# Interface mutations in a minibinder against Microcella gluconokinase

The target was gluconokinase from Microcella.

Target sequence: MPDRPSLVLMGVSAAGKTVVGRDAAARAGVVFLDADDLHPAANVAKMAAGHPLDDADRAPWLDAVGAALRDHRPCVMACSALKRSYRARLRELAPGTLFALLDVPRTVLEGRLARRQGHYMPASLLDSQLATLESPAQGELVTVLDGERSIPQLAQEVADLLPVPASPDVA

Starting binder sequence: SSEEFIEVKKKVRKYKRLLIELFMDNDDPATEEQQELFKKVAKMYLKYAKKYKELSGSDDFDFFDD

The two are predicted to dock like this:
């Protein structure tokens, strides 16, 4: 029987993926990983040269994220995973992975970005991310969380999505 | 100094993550504002990546624990 599954925590910039994800991982007694740290060096070099990534560039990144979800199971992984095709690929690579979305209204996201030091995310880029975010498909298993709740509340809700290891005799 | 090295590591990680956020979900031709932002972030990343190499002796920008 497989042990506890890994969980991908999703959201746009400023949604709180990292802060909530770290706290949730600590509460659940699992490791925390960030998909941004798993980009191949070639992808980072391309972006640093001023060139956006295409789908061919993203394929090896999705492979690395999927491998980490398997290899460090159970973990909480912060990953935007905004497109349904990314989520589908991760489910293929790491079957049984849970997905949760921090759903934060645009006006709240704007307020959070306005308060951050070193404000590099303009409102137009936030609009692009929100437009890219593909809602869960009908039948797609994504738990949607109210991202306006406090960090401790959200962290507990995320931790609660990870089942306690099942007893062999549950009946 | 060790304080300088700690700050440079933080800056490399900050700008690497910002590059990734800016380029991952942007398939469209960028607006002028977005193009200027991309250039600034890339310039800052390369600046601190160079400083990291100078201070550490390594070209490898491994993920920093913590």
């Amino acid at each position: 029987m497989p042990d506890r599954p890994s969980l991908v925590l999703m959201g746009v910039s400023a949604a709180g993926k990292t802060v909530v994800g770290r706290d949730a991982a600590a509460r659940a007694g699992v490791v925390f990983l960030d998909a941004d740290d798993l980009h191949p060096a070639a992808n980072v070099a391309k972006m640093a040269a001023g060139h956006p990534l295409d789908d061919a560039d993203r394929a090896p990144w999705l492979d690395a994220v999927g491998a980490a979800l398997r290899d460090h199971r159970p973990c909480v992984m912060a990953c935007s995973a905004l497109k349904r095709s990314y989520r589908a690929r991760l489910r293929e690579l790491a079957p049984g992975t849970l997905f949760a979305l921090l759903d934060v209204p645009r006006t709240v996201l704007e307020g959070r970005l306005a308060r951050r030091q070193g404000h590099y995310m303009p409102a137009s880029l936030l609009d692009s991310q929100l437009a890219t975010l593909e809602s869960p498909a009908q039948g797609e298993l994504v738990t949607v969380l109210d991202g306006e709740r406090s960090i401790p509340q959200l962290a507990q809700e995320v931790a609660d999505l990870l089942p306690v290891p099942a007893s062999p005799d549950v009946a | 100094s060790s304080e300088e090295f700690i700050e440079v590591k933080k800056k490399v990680r900050k700008y690497k993550r910002l590059l990734i956020e800016l380029f991952m979900d942007n398939d469209d031709p960028a607006t002028e504002e977005q193009q200027e932002l991309f250039k600034k972030v890339a310039k800052m990343y390369l600046k601190y990546a160079k400083k990291y190499k100078e201070l550490s002796g390594s070209d490898d920008f491994d993920f920093f624990d913590d």

All structures and effects on binding reported here came from computation, not from experiment.

## The first helix and the adjoining loop

With Arg17Lys, interaction with the target was predicted to be favoured over that of the starting design. In the binder's first helix, Arg17 had formed salt bridges with the target's Asp34 and Asp37, whereas lysine paired with Asp34 and Asp36. Both cations suit this acidic patch, but lysine may have fitted its geometry better. The mutation was carried forward.

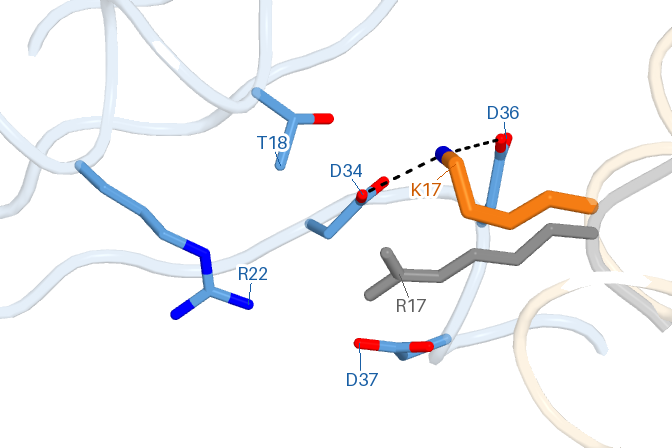
Arg17Lys near the target's Asp34, Asp36 and Asp37, with the old side chain in gray, the new one in orange and target residues in blue. Throughout, dashed lines are the polar contacts of just the one model drawn; the text goes by what most predictions agree on, which may be fewer bonds.

After Lys16Ser, the binder was predicted to bind far more tightly. Lys16 had rested against the target's Val44, which serine only grazed, while the binder's Lys17 gained packing on the target's Asp36 and its Glu33 on Pro122. Removing a long, charged side chain from beside a nonpolar one may have let the helix settle closer. Ser16 was retained.

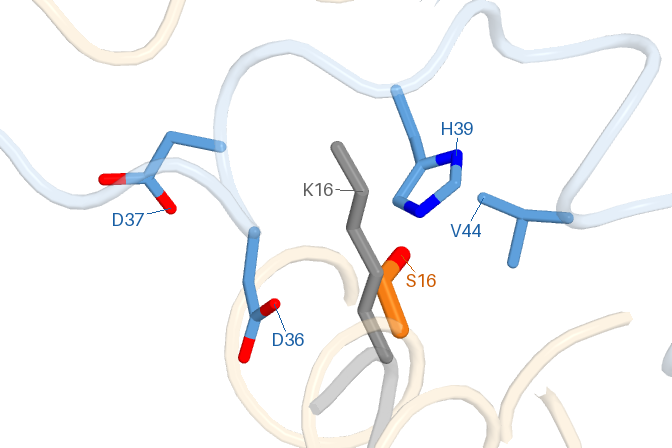
Lys16Ser beside the target's Asp36, Asp37, His39 and Val44.

Predicted binding after Ser16Phe, Asp25Phe, Gln34Val and Phe63Tyr was much weaker. Phe16 placed bulk against the target's Asp36 and Val44, and Tyr63 retained little contact with its Asp37. Phe25 and Val34 could not make the hydrogen bonds that the original residues had made to the target's Tyr86 and Ser124, respectively. Crowding and lost polar contacts were both plausible causes, and the set was discarded.

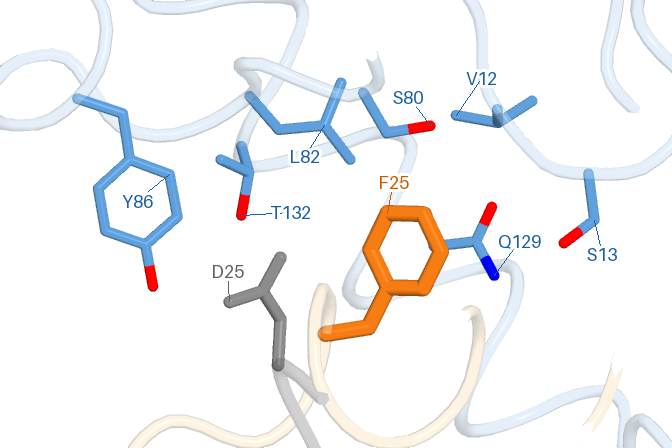
Asp25Phe among the target's Leu82, Tyr86, Gln129 and Thr132.

Once Asp25His alone was in the sequence, computed affinity was lower, and the mutation was dropped. The binder's loop aspartate had hydrogen-bonded to the target's Tyr86 and packed against Thr132; histidine lay against Leu125, Ser128 and Gln129 instead. Since phenylalanine had also moved off Tyr86, this site seemed to suit a compact carboxylate better than a ring.

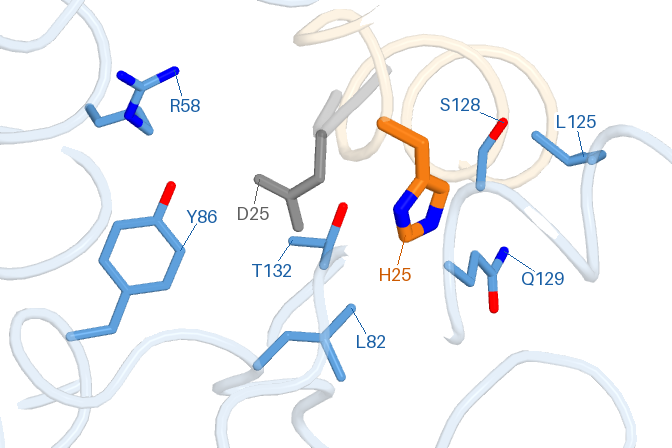
Asp25His with the target's Tyr86, Leu125, Ser128, Gln129 and Thr132.

The mutant combining Leu18Glu, Leu19Phe, Ile20Thr and Leu37Val was predicted to bind far less tightly than the best design so far and was rejected. Leu19 had contacted the target's Ala48, Ile20 its Asp36 and His39, and Leu37 its Pro122, while Leu18 had no regular partner. The mutant could not be placed reliably on the target, perhaps because several nonpolar contacts were reshaped at once.

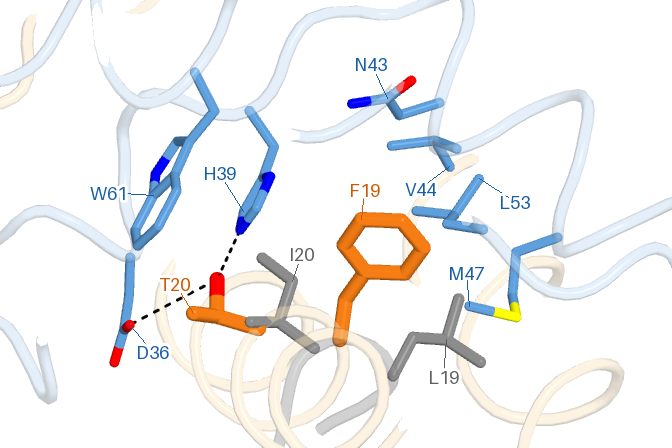
Leu19Phe and Ile20Thr near the target's Asp36, His39, Val44 and Met47.

With Lys11Glu, the binder was expected to bind the target about equally well. Neither side chain made a lasting contact from this first-helix position, which probably explained why reversing the charge mattered little. Lys11 stayed.

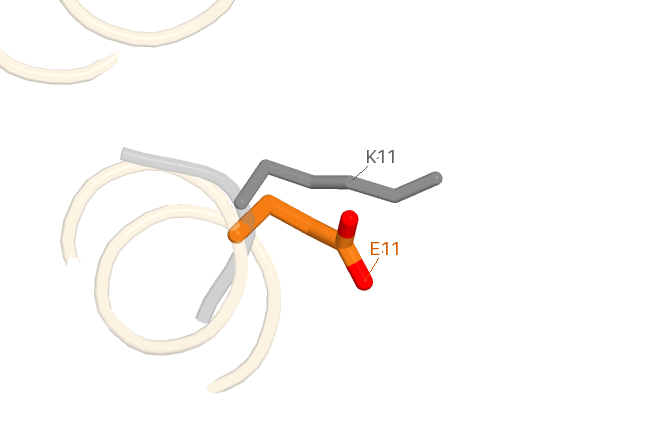
Lys11Glu, with no target residue near enough to be drawn.

## The central loop and its flanking helices

With Met24Thr, Asp28Glu, Gln35Lys and Ala42Ser, the modelled interaction was favoured. Met24 had packed against the target's Met47, Leu53 and Trp61, whereas the smaller threonine met Gln129 and Thr132. Ala42 had rested on the target's Ala48, and serine's hydroxyl formed a hydrogen bond to that residue's backbone. Glu28 just reached the target's Gly50 and Pro52, and position 35 stayed out of contact. The binder's Thr31 also gained a hydrogen bond to the target's Ser124. The new polar contacts may have helped, although no mutation was isolated, and all four were carried forward.

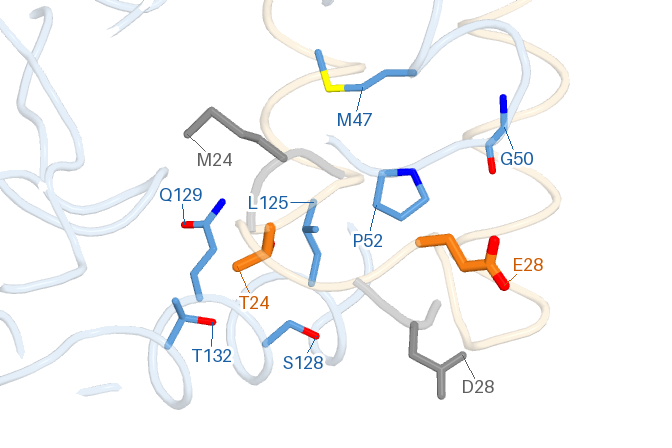
Met24Thr and Asp28Glu with the target's Met47, Gly50, Pro52, Gln129 and Thr132.

After Leu19Ser, Glu21Ser, Asp27Ser and Glu33Arg, the binder was predicted to bind much more loosely. Ser19 kept contact with the target's Ala48 but not Met47, and Ser21 lacked the glutamate's hydrogen bond to the target's Ser13. Ser27 lost a faint contact with the target's Pro52, and Arg33 left its Pro122. The shorter side chains may have reached too little of the surface. None of the four was kept.

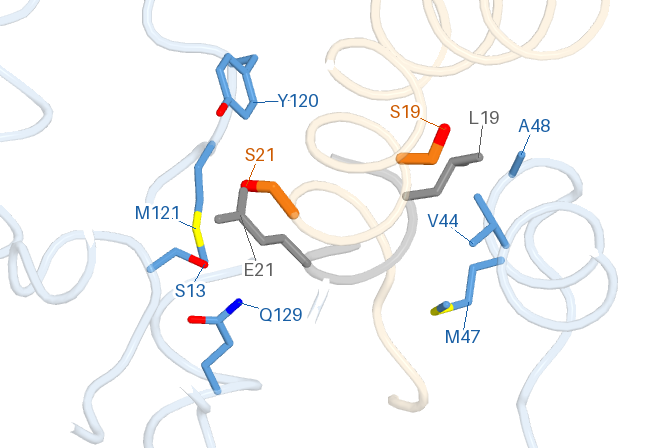
Glu21Ser and Leu19Ser near the target's Ser13, Met47, Ala48 and Met121.

Computed binding after Glu28Gln, Glu33Ile, Phe38Tyr and Phe61Trp was far weaker, and the set was abandoned. Gln28, Ile33 and Trp61 packed against the target's Pro52, Pro122 and Ala41, respectively, and Tyr38 added backbone hydrogen bonds to the Ala48 and Gly50 that phenylalanine had covered. A few contacts were lost elsewhere, but the contacts did not explain so large a decline.

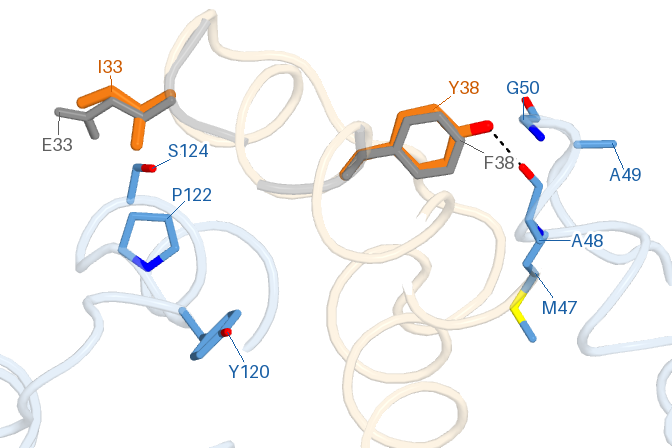
Phe38Tyr and Glu33Ile with the target's Ala48, Gly50 and Pro122.

Once Leu18Ile was introduced, predicted affinity was essentially unchanged. Neither isomer held a consistent contact with the target, so side-chain branching at this first-helix position seemed unimportant. Leu18 remained.

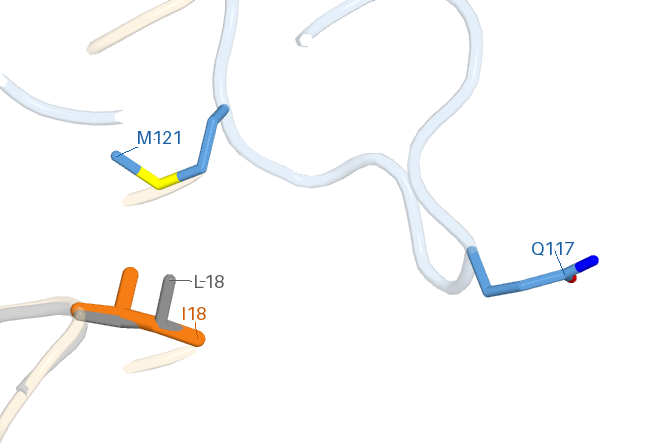
Leu18Ile near the target's Gln117 and Met121.

The Lys11Glu mutant, now made on the updated binder, was predicted to bind about as tightly as the best design so far. Position 11 again had no stable partner on the target, and the mutation was not adopted.

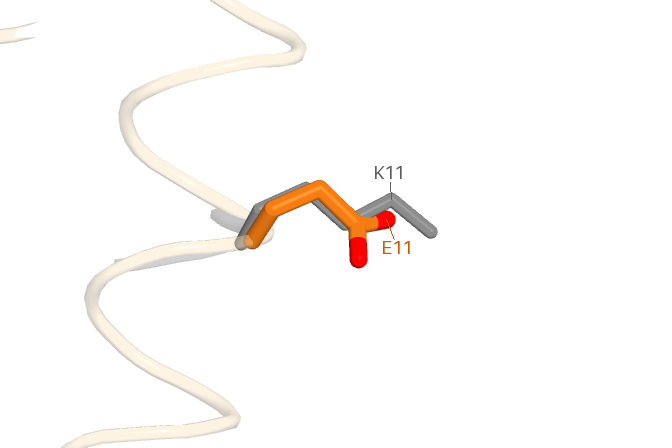
Lys11Glu, with no target residue within drawing range.

With Phe23Trp, the binder was expected to bind the target less well, so Phe23 was kept. Both rings lay on the target's Met47, Gly50, His51 and Pro52, while the binder's Arg13 lost packing on the target's Asp37. The larger indole found no new partner and may have nudged the binder aside, though the contacts gave no clear cause.

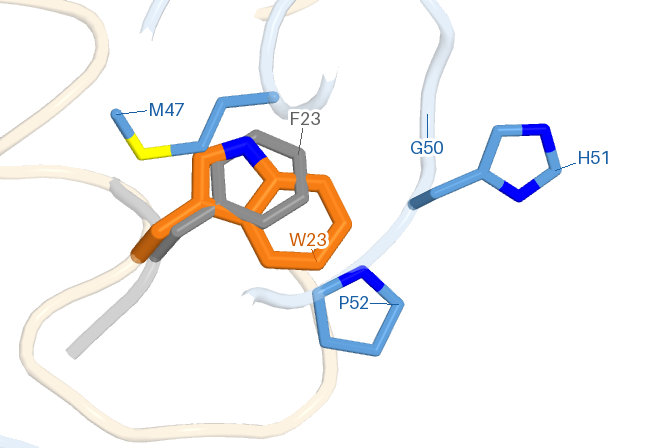
Phe23Trp against the target's Met47, Gly50, His51 and Pro52.

With Asn26Ile, the interaction was predicted to be strongly disfavoured. The loop asparagine had only brushed the target's Pro52 and Lys83, whereas isoleucine packed against Ser128 and the binder shifted. Its Ile20 and Phe23 both lost the target's Met47, and Phe23 also left Gly50. Asparagine adopts turn conformations that branched residues resist, so it may have been shaping the loop. The mutation was rejected.

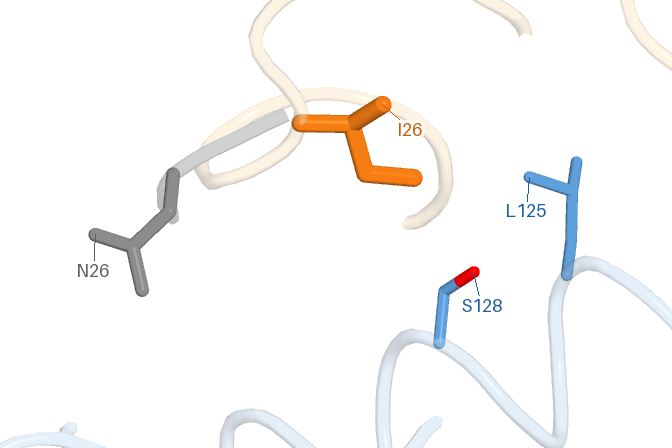
Asn26Ile near the target's Leu125 and Ser128, with the old binder laid onto the new pose.

After Arg13Asn, Glu21Asp, Leu22Phe and Glu33Leu, the binder was predicted to bind far more loosely, with no dependable pose. Arg13 had formed a salt bridge with the target's Asp37, despite lying near its like-charged Arg22. Glu21 had hydrogen-bonded to the target's Ser13, Leu22 had skimmed its Leu125, and Glu33 had rested on its Pro122. Neutralising one polar anchor and shortening another may have contributed. The set was discarded.

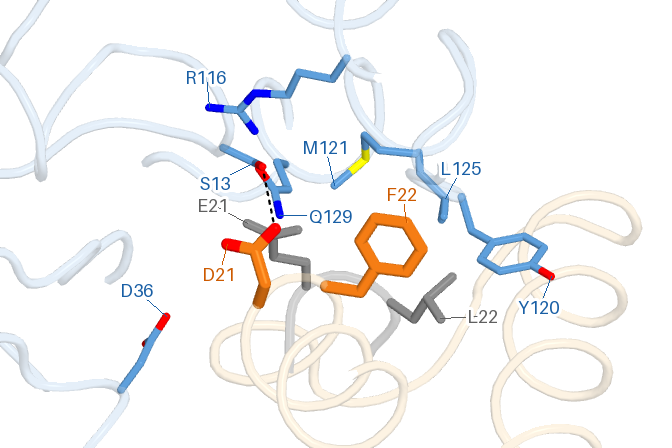
Glu21Asp and Leu22Phe near the target's Ser13, Met121, Leu125 and Gln129.

## The second helix and the C-terminal tail

Modelled binding after Lys40Glu was about the same. Neither residue engaged the target steadily from the second helix, suggesting that charge mattered little there. Lys40 was left in place.

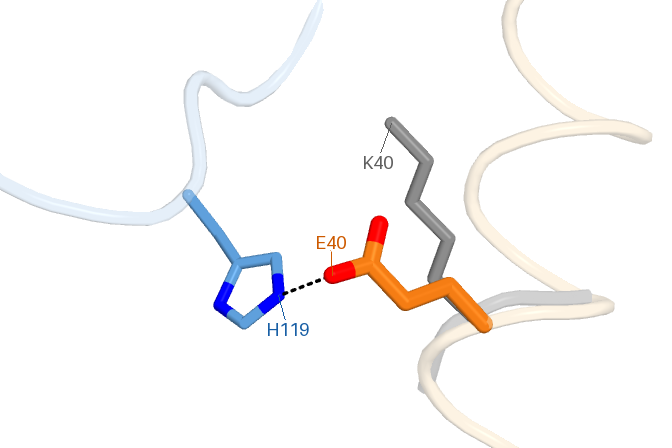
Lys40Glu near the target's His119.

Once Tyr45Ile was in the sequence, predicted affinity was much lower. The tyrosine had spanned Val44 and Ala48 on a target helix, but isoleucine reached only Ala48. The binder shifted, and its Arg13 lost the salt bridge to the target's Asp37. The broad ring, which was retained, had probably braced the binder against this nonpolar surface.

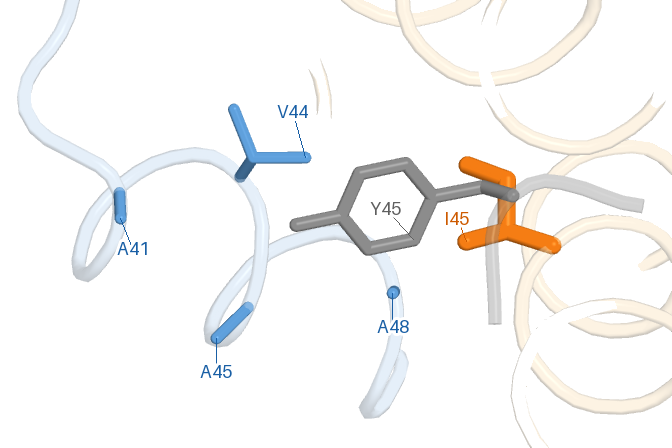
Tyr45Ile against the target's Ala41, Val44, Ala45 and Ala48.

The mutant carrying Leu18Glu, Phe23Leu, Leu46Glu and Phe63Leu was predicted to bind far less tightly than the best design so far, and its position on the target was uncertain. It removed the rings that had covered the target's Met47 and Gly50 to Pro52 (Phe23) and its Asp37 (Phe63). It also put charges at position 18, which had no fixed partner, and position 46, at the edge of the target's Ala48. The causes could not be separated, and nothing was carried forward.

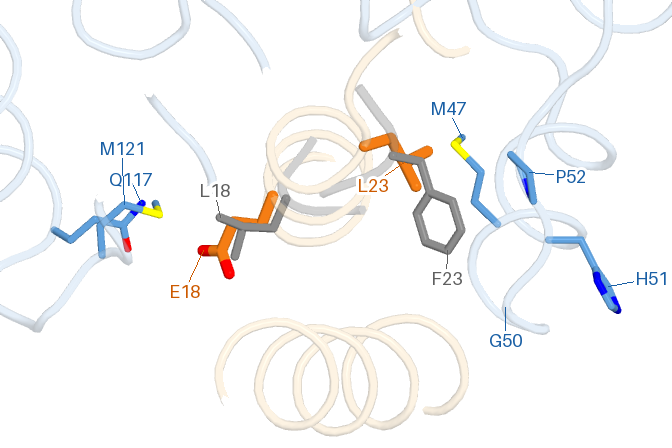
Phe23Leu and Leu18Glu near the target's Met47, Gly50, Pro52 and Met121, with the mutant laid onto the earlier design's pose.

With Phe61His, the binder was expected to bind about equally well. Both rings packed from the binder's tail onto the target's Ala41, so this small contact apparently tolerated a more polar ring. Phe61 stayed.

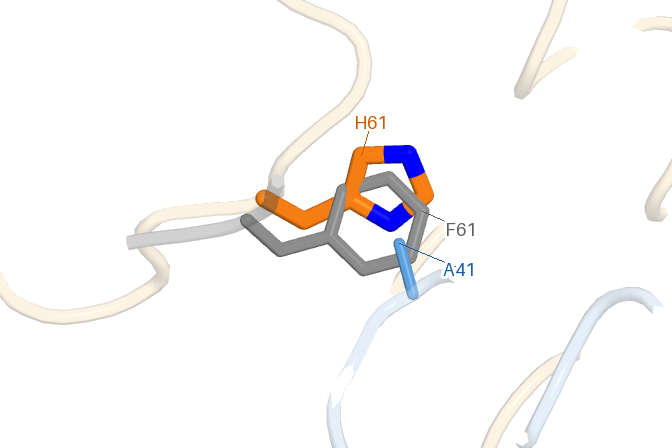
Phe61His beside the target's Ala41.

With Asp60Asn, the predicted interaction was largely unaffected. The aspartate had hydrogen-bonded to the backbone of the target's Ala41, which asparagine scarcely touched, implying that this bond contributed little. The mutation was not retained.

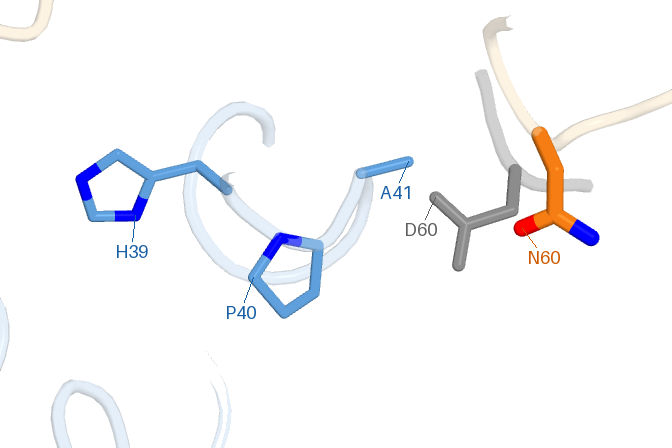
Asp60Asn near the target's His39, Pro40 and Ala41.

## The interface as a whole

The best design overall carried Lys16Ser, Arg17Lys, Met24Thr, Asp28Glu, Gln35Lys and Ala42Ser. It was predicted to bind far better than the starting design, with a confidently modelled interface.

Final binder sequence: SSEEFIEVKKKVRKYSKLLIELFTDNDEPATEEQKELFKKVSKMYLKYAKKYKELSGSDDFDFFDD

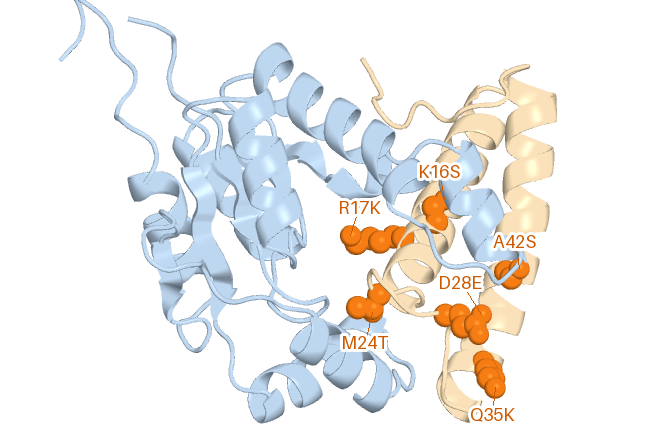
The final complex, with the target in pale blue, the binder in pale orange and side chains that differ from the start as orange spheres.

The predictions favoured positive charge facing the target's Asp34, Asp36 and Asp37, supplied by the binder's Lys17 and Arg13, with a small residue at position 16. Across the target's Val44 to Pro52, they favoured nonpolar cover from Leu19, Ile20, Phe23, Phe38 and Tyr45. Single mutants supported phenylalanine over tryptophan at 23 and tyrosine over isoleucine at 45.

In the loop, the predictions favoured the compact, polar Asp25, near the target's Lys83, Tyr86 and Thr132, and Asn26. Hydrogen bonds ran from the binder's Glu21 to the target's Ser13, from Thr31 and Gln34 to its Ser124, and from Ser42 to its Ala48 backbone, although none was tested in isolation.

Binder positions 11, 18, 40, 60 and 61 tolerated the single mutations tried. The predictions argued against a long lysine at 16, a larger ring at 23, rings at 25, isoleucine at 26 or 45, and replacing several established contact residues at once.